Side-chain choices in a minibinder for a phosphohistidine phosphatase

The target was a phosphohistidine phosphatase from Corallincola, possibly a single domain of the protein. Its binding site spanned helices, loops and a short stretch of strand, mixing hydrophobic side chains with polar groups.

Target sequence: MLIRHGKSSWTLDAIGDLLRPLNSRGYSNLDVMVGRNILRDNTPDHICCSHAVRAYSTALGLCHGLSITIDKLSICPWIYTAAADEFLSRMQSYWGDNELIWLIGHYPTLESLVTQLVPNCSVKMPTLCCVLLEYDETSSVWHLLDADCPKSNFVLSQVSE

Starting binder, 63 residues: SKEKIAKRFGFKSAEELEKYIRNLKKLLEALRKNEESEPEKEKKNDQIDIKAAEILLKKLENQ

A model of the two together, with the target as the first chain:
Amino acid sequence: MLIRHGKSSWTLDAIGDLLRPLNSRGYSNLDVMVGRNILRDNTPDHICCSHAVRAYSTALGLCHGLSITIDKLSICPWIYTAAADEFLSRMQSYWGDNELIWLIGHYPTLESLVTQLVPNCSVKMPTLCCVLLEYDETSSVWHLLDADCPKSNFVLSQVSE
Amino acid sequence: SKEKIAKRFGFKSAEELEKYIRNLKKLLEALRKNEESEPEKEKKNDQIDIKAAEILLKKLENQ
Repeated sequence: MLIRHGKSSWTLDAIGDLLRPLNSRGYSNLDVMVGRNILRDNTPDHICCSHAVRAYSTALGLCHGLSITIDKLSICPWIYTAAADEFLSRMQSYWGDNELIWLIGHYPTLESLVTQLVPNCSVKMPTLCCVLLEYDETSSVWHLLDADCPKSNFVLSQVSE
Repeated sequence: SKEKIAKRFGFKSAEELEKYIRNLKKLLEALRKNEESEPEKEKKNDQIDIKAAEILLKKLENQ
């Protein structure tokens, strides 16, 4: 599960991009998304989260709203800095016995990752958009299973392979 | 050591980690100050960001 962090704003100019907190709209969208089936029906075995404050606050809000223990939550600074083509190799250490992992990250890297894994898939990921992907071991390909975002009129487009 | 922590968490250097920690402490002070002056109904949101900053500091300093 790929999750873009909630909406944030600049509140202090002297504090860098990493430290921007969620704004009021970011928190209201968290309340919307904790009620959505994409999250409620796909409870994580583990959560990988960027060290950006807005991403970690998103993760805490989701854990609280969905009754997920924060023991499942790891800080992964590479989510903020790594290119999309590095994500699969960096994720290898987190799989083990885990079958479903949430990854909370950033624009544009998460959109790039979806396009890399599911060719001919065109997806826009506004803040708090969730994209569920599954690796099919039989075919050795990734599938987009589901997507949702705070605005329910947002449409993901797929181009036929 | 800061170098060991920086490598574990994927910071480029101990200097980058130290800069992040300093700025995180500044954010935490600003959030606590802002919460004191806010209406009660808005304090809940600031509490989440305050808690996030506190946990991040604890993980990055307690090694």

All structures and binding outcomes described here were computed by structure prediction rather than measured. The binder initially met the target mainly through its second and third helices. Each trial altered the current lead, meaning the best design so far. Substituted residues always belong to the binder, and their contact partners to the target.

The first trial changed Asn23 to Glu and Leu56 to Gln. Asn23 had rested against target Leu19, and Leu56 against Val53, Tyr56 and Ile75. Predicted binding was weaker than that of the starting design. The variant could not be placed reliably, but a polar amide may have suited the hydrophobic surroundings of Leu56 poorly.

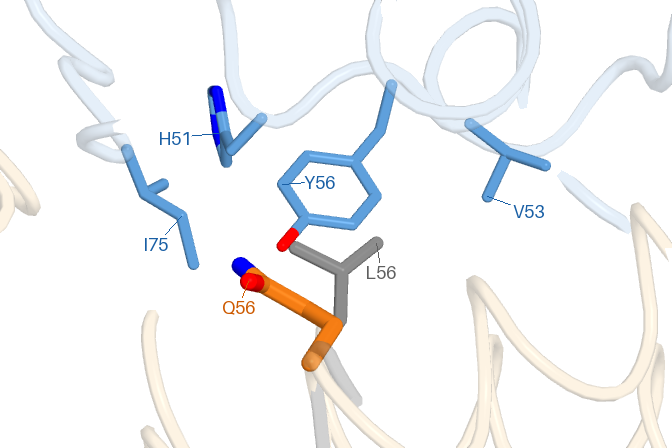
Leu56 to Gln, overlaid on the earlier pose near target Val53, Tyr56 and Ile75, with the old side chain gray, the new one orange and target residues blue. The close-ups each come from a single predicted structure, whose polar contacts are dashed; the text follows the consensus of the predictions, so the two can differ.

The second trial paired Leu56 to Gln with Ile55 to Thr. Ile55 had lain against target Tyr56 and Leu60. Compared with the current lead, this binder showed a loss of predicted affinity. Its position was again uncertain. Both substitutions reduced the hydrophobic surface facing target Tyr56, a plausible cause.

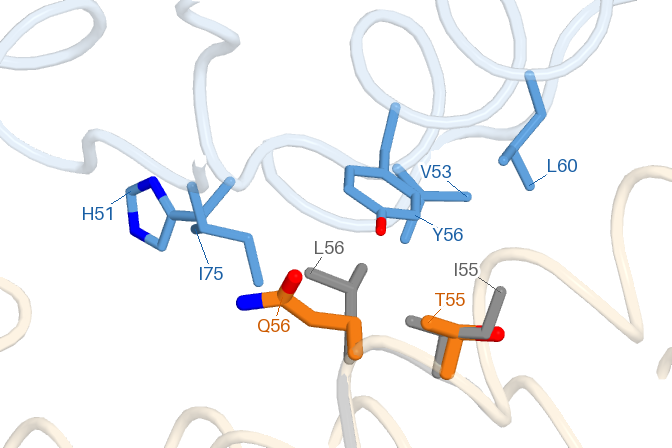
Leu56 to Gln and Ile55 to Thr, overlaid on the earlier pose near target Tyr56, Leu60 and Ile75.

The third trial combined Leu56 to Gln with Glu29 to Ala, at a position lacking steady target contact. As modelled, the pair appeared to impair binding. No dependable pose emerged, and suspicion fell on Gln56, common to every variant so far.

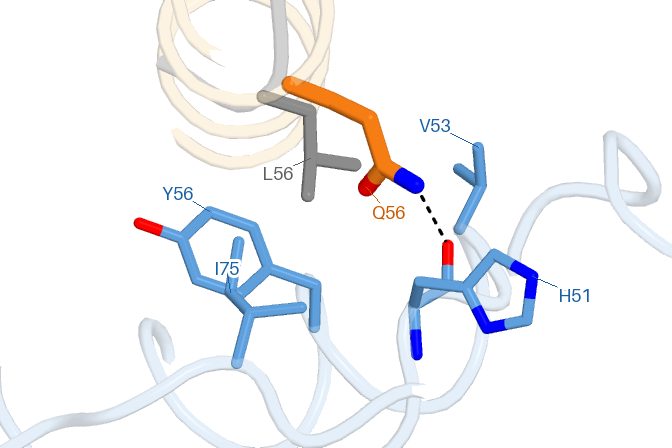
Leu56 to Gln, with target His51, Val53, Tyr56 and Ile75.

The fourth trial changed Phe9 to His and Ile48 to Phe. Phe9 had contacted target Ile75 and Pro77, while Ile48 had met Tyr27 and Ser57. Predicted binding was judged far better, and this variant became the current lead. His9 only grazed the old partners, but Phe48 reached Tyr27, Leu60 and Gly61. Glycine leaves room on a helix surface, which the broad ring may have filled. Binder Lys59 also gained a hydrogen bond to the backbone of target Leu73, although some contacts with Leu19 and Tyr27 were lost. Neither substitution was tested alone.

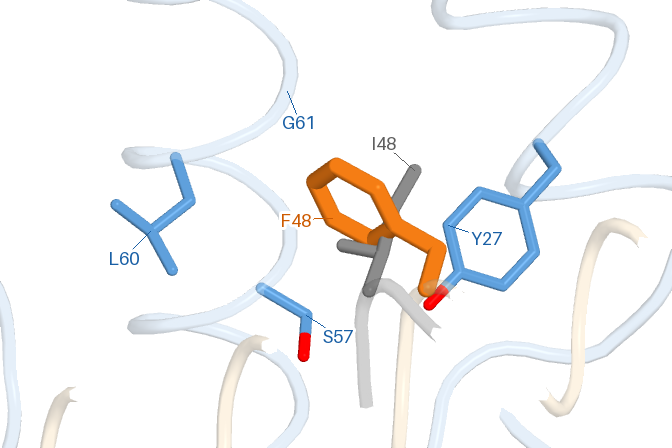
Ile48 to Phe, with target Tyr27, Ser57, Leu60 and Gly61.

The fifth trial changed Leu24 and Leu56 to Phe. Leu24 had brushed target Leu19 and Val53, and Leu56 now lay against Tyr56 and Ile75. The computed verdict was strongly detrimental. The binder adopted a different pose, with Phe24 against Leu19 and Val53 and Phe56 displaced to Leu12, Ile15 and Leu19. One or both rings were probably too bulky for the original fit.

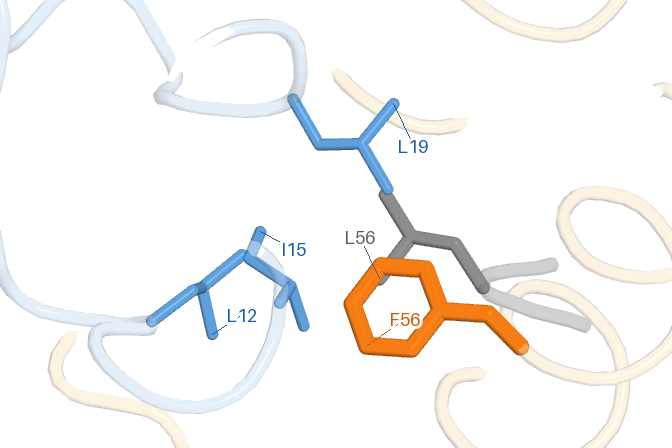
Leu56 to Phe near target Leu12, Ile15 and Leu19, with the old binder overlaid on the new pose.

The sixth trial changed Asn23, still against target Leu19, to Glu, and Asn34, which had no steady partner, to Leu. The variant was predicted to bind more tightly, and both substitutions were carried forward. Glu23 kept the Leu19 contact, Leu34 just reached target Leu12, and binder Asp49 recovered a hydrogen bond to target Ser57. These modest changes did not clearly explain the gain, but Glu23 now seemed an unlikely cause of the first trial's result.

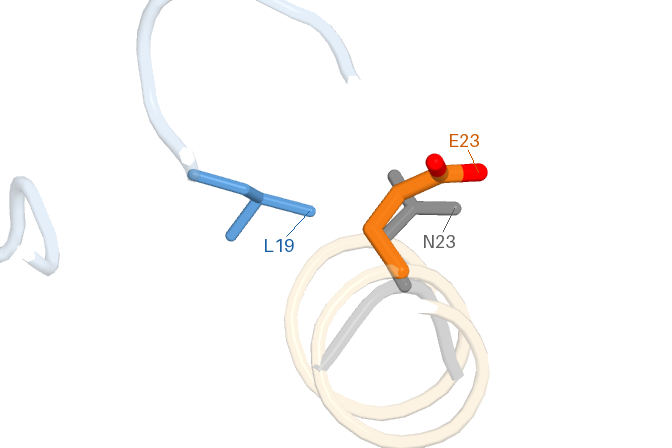
Asn23 to Glu, with target Leu19.

The seventh trial changed Leu56 and Lys59 to Gln. Leu56 had covered target Tyr56 and Ile75, and Lys59 had bonded to the Leu73 backbone. Binding was predicted to be far weaker than that of the current lead. Gln56 left Ile75 and hydrogen-bonded to the His51 backbone, while Gln59 bonded to Tyr56 and Leu73 and touched Ile75. Burying polar groups costs them their bonds to water, so the new hydrogen bonds may not have repaid the lost packing.

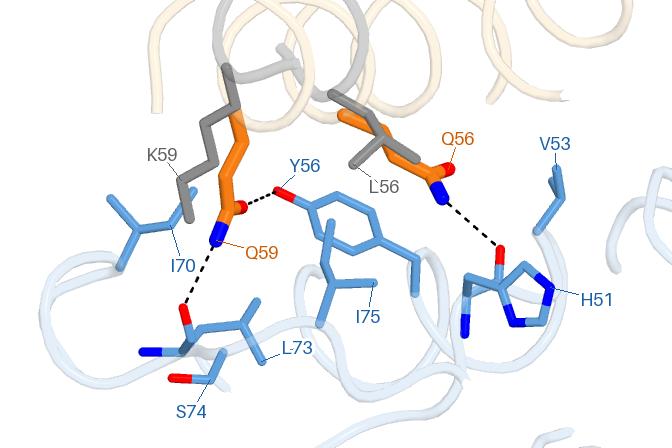
Leu56 and Lys59 to Gln, with target His51, Tyr56, Leu73 and Ile75.

The eighth trial repeated Lys59 to Gln alongside Lys58 to Arg, at a position without steady target contact. This binder showed essentially no change in predicted affinity and was not kept. Arg58 remained unengaged, and Gln59 merely skimmed target Tyr56 and Ile70. The bond to Leu73 thus seemed dispensable in this setting.

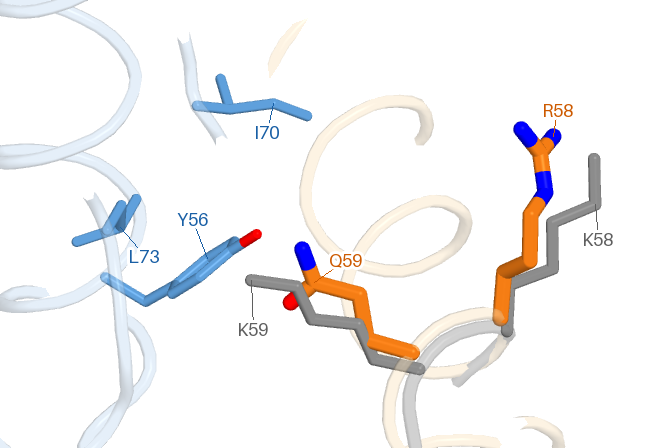
Lys59 to Gln and Lys58 to Arg, with target Tyr56, Ile70 and Leu73.

The ninth trial changed Phe11 to Leu and Leu31 to Tyr. Phe11 had reached from a loop to target His51, Ile75 and Pro77, whereas Leu31 scarcely met Leu12. The modelled pair appeared to impair binding severely, and no trustworthy placement was found. Leucine may have covered too little of the ring's patch, or Tyr31 may have caused crowding.

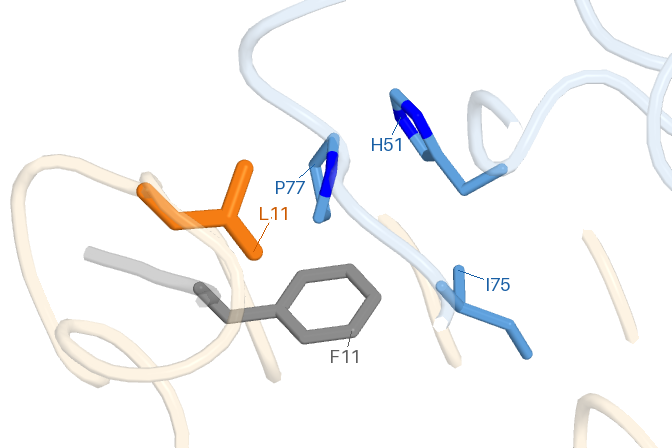
Phe11 to Leu, with target His51, Ile75 and Pro77.

The tenth trial changed Ala30 to Glu and Asp49 to Glu. Ala30 had no steady partner, while Asp49 had lain against target Tyr27 and hydrogen-bonded to it and Ser57. Predicted binding was judged better, making this the current lead. Glu49 kept those interactions, touched Pro21 and bonded to the Leu22 backbone. Its extra methylene probably supplied the reach, although Glu30, lightly touching Leu12 and Ile15, may have contributed.

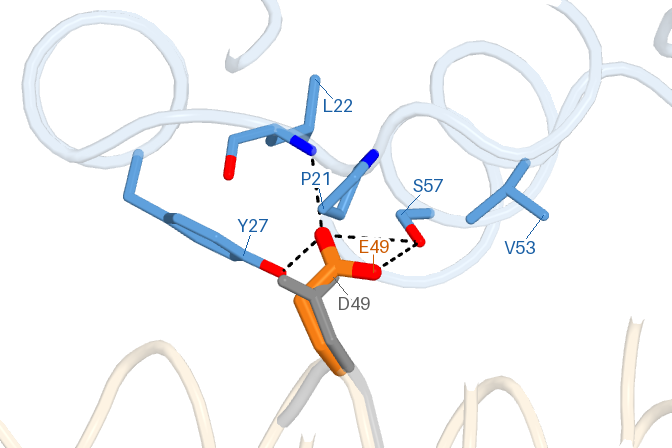
Asp49 to Glu, with target Pro21, Leu22, Tyr27 and Ser57.

The eleventh trial changed Lys51, by then without steady contact, to Phe, and Leu56, against target Tyr56 and Ile75, to Gln. The computed verdict was detrimental. Phe51 reached target Leu60 and Gln56 bonded to the His51 backbone, but binder positions 9, 11 and 56 all lost Ile75. The added ring apparently did not compensate.

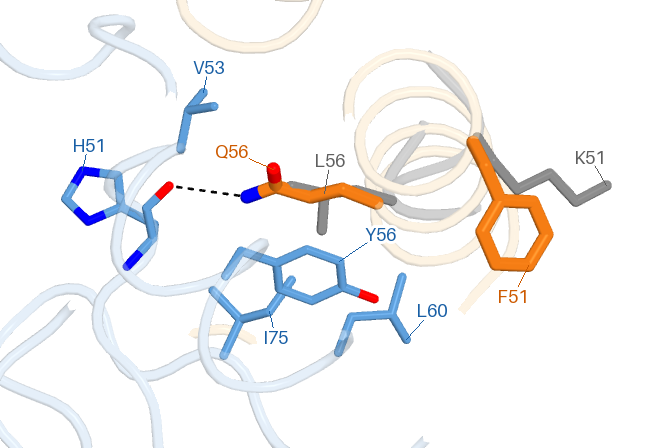
Leu56 to Gln and Lys51 to Phe, with target His51, Tyr56, Leu60 and Ile75.

The twelfth trial paired Lys51 to Phe with Lys59 to Gln, altering the partner of the target Leu73 backbone. The variant was expected to bind far less tightly. Phe51 again met target Leu60, Gln59 bonded to Tyr56 instead of Leu73, and binder His9 and Phe11 lost Ile75. Since Gln59 had been tolerated earlier, Phe51 or the combination may have been responsible.

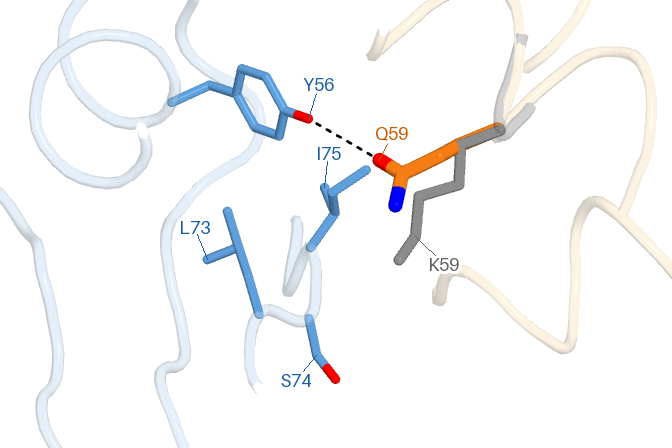
Lys59 to Gln, with target Tyr56, Leu73 and Ile75.

The thirteenth trial revisited Leu56 and Lys59 to Gln in the newer lead, where they contacted target Tyr56, Ile75 and Leu73 as before. Predicted binding was weaker. The glutamines made the same hydrogen bonds as in the seventh trial, again suggesting that these were a poor exchange for leucine's packing.

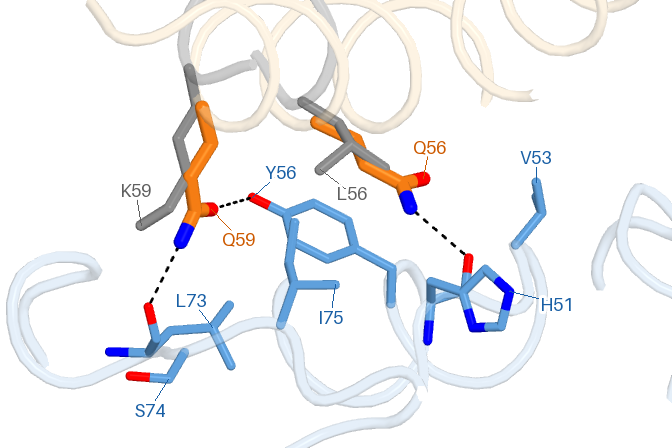
Leu56 and Lys59 to Gln, with target His51, Tyr56, Leu73 and Ile75.

The fourteenth trial combined Leu56 to Gln with Glu49 to Ser. Glu49 had engaged target Pro21, Leu22, Tyr27 and Ser57. Relative to the current lead, the binder lost predicted affinity. Ser49 bonded only to Tyr27, presumably being too short for the rest, but Gln56 again left Ile75 and could itself explain the decline.

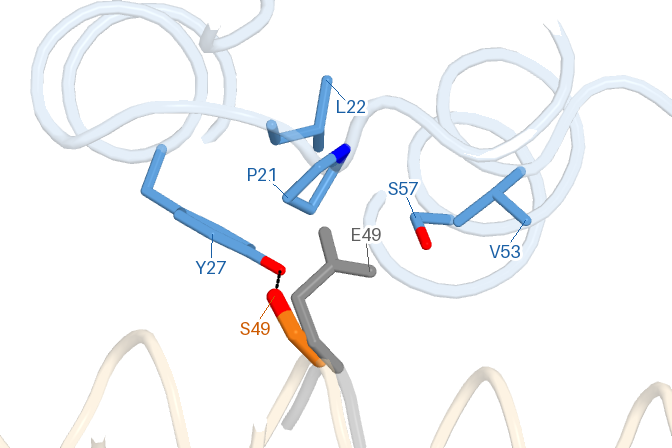
Glu49 to Ser, with target Pro21, Leu22, Tyr27 and Ser57.

The fifteenth trial joined Lys59 to Gln with Tyr20 to Thr. Tyr20 had rested on target Leu18 and His51 and hydrogen-bonded to the His51 backbone. In the model, the pair appeared to weaken binding greatly. Thr20 hardly reached either residue and lost the bond, while Gln59 moved from Leu73 to Tyr56 and Ile75. Threonine kept a hydroxyl but probably lacked the length and surface to replace tyrosine.

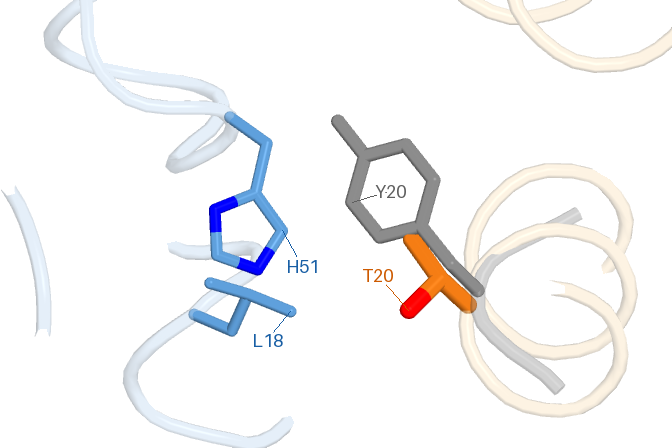
Tyr20 to Thr, with target Leu18 and His51.

The sixteenth trial returned to Ile55 to Thr with Leu56 to Gln. Ile55 now only skirted target Tyr56, Leu60 and Ile70, while Leu56 lay on Tyr56 and Ile75. Computed binding was judged worse. Thr55 bonded to Tyr56, and Gln56 bonded to the His51 backbone while retaining both of leucine's partners. Touching the patch was apparently insufficient when the side chain was polar.

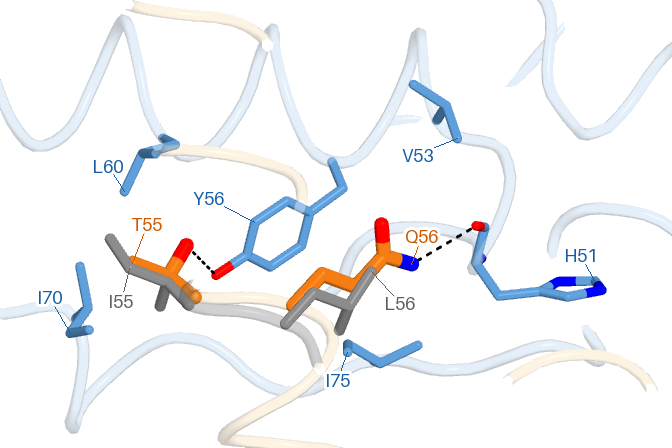
Leu56 to Gln and Ile55 to Thr, with target His51, Tyr56, Leu60 and Ile75.

The seventeenth trial changed Glu49, with its bonds to target Leu22, Tyr27 and Ser57, back to Asp, and Leu56, on Tyr56 and Ile75, to Glu. The predicted effect was strongly detrimental. The pose changed, leaving Asp49 without a steady partner and Glu56 just brushing target Ala14. Because Asp49 had served in earlier leads, a charge on the hydrophobic patch was the likelier cause.

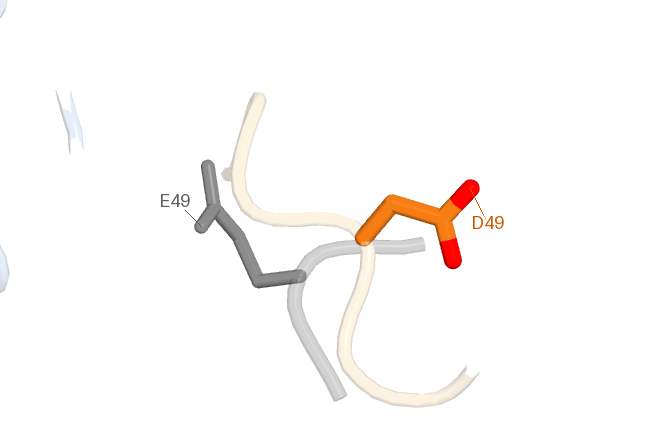
Glu49 to Asp, with the old binder overlaid on the new pose and no target residue near enough to draw.

The eighteenth trial changed Asn45 to Glu and Phe48 to Asp. Both had contacted target Tyr27, and Phe48 also Leu60 and Gly61. This variant was predicted to bind much less tightly. Glu45 added target Ser24, but Asp48 retained only Tyr27. A short, charged side chain probably could not replace the ring on this nonpolar surface.

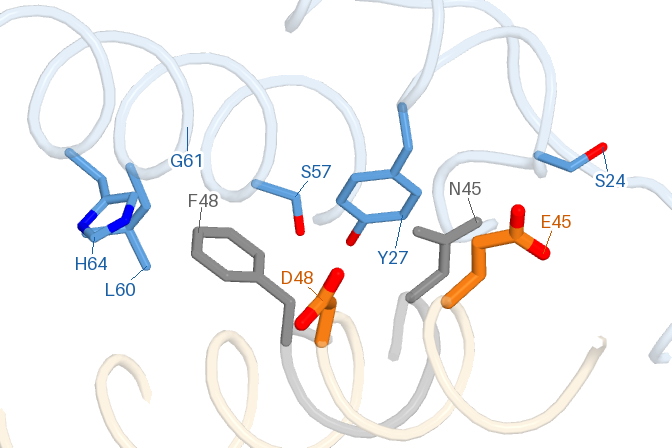
Phe48 to Asp and Asn45 to Glu, with target Ser24, Tyr27, Leu60 and Gly61.

The nineteenth trial changed Phe48, against target Tyr27, Leu60 and Gly61, to Met, and the binder's own Leu60, which grazed Ile75, to Ser. Predicted binding was weaker than that of the current lead. Met48 kept Tyr27 and Leu60 but exchanged Gly61 for His64, and Ser60 had no steady partner. Flexible methionine may have fitted less snugly than the ring, though Ser60 could also have contributed.

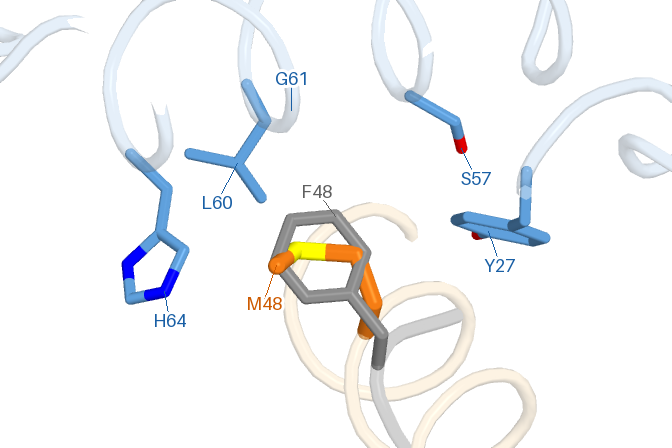
Phe48 to Met, with target Tyr27, Leu60, Gly61 and His64.

The best design was therefore that of the tenth trial, carrying His9, Glu23, Glu30, Leu34, Phe48 and Glu49. Its interface was modelled with confidence, and its predicted binding far exceeded that of the starting design.

Final binder: SKEKIAKRHGFKSAEELEKYIRELKKLLEELRKLEESEPEKEKKNDQFEIKAAEILLKKLENQ

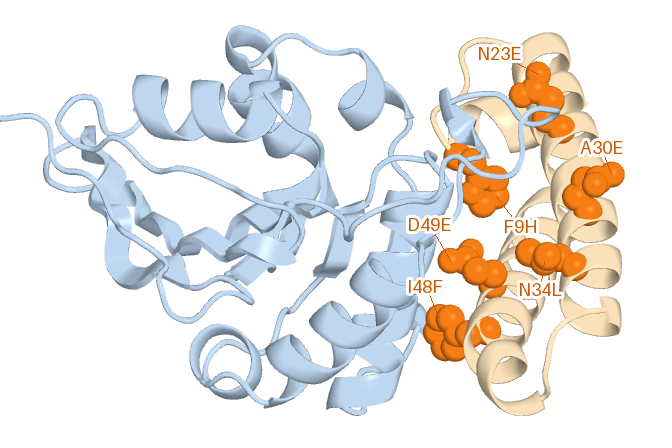
The final complex, with the target pale blue, the binder pale orange and side chains differing from the start shown as orange spheres.

For this target, the predictions favored an aromatic ring at binder position 48, across target Tyr27, Leu60 and Gly61, beside a glutamate at 49 long enough to bond with Leu22, Tyr27 and Ser57. They favored leucine at binder position 56, against target Tyr56 and Ile75, along with binder Phe11 over target His51, Ile75 and Pro77, and binder Tyr20 on target Leu18 and His51. Binder Leu27, never varied, covered target Ile15, Leu19 and Val53.

Substitutions always came in pairs, so these preferences remained inferences. The predictions argued against polar, charged or bulkier residues at binder position 56, smaller side chains at 11, 20, 48 and 49, and phenylalanine at 51. Above all, they disfavored trading well-fitted hydrophobic packing for extra hydrogen bonds.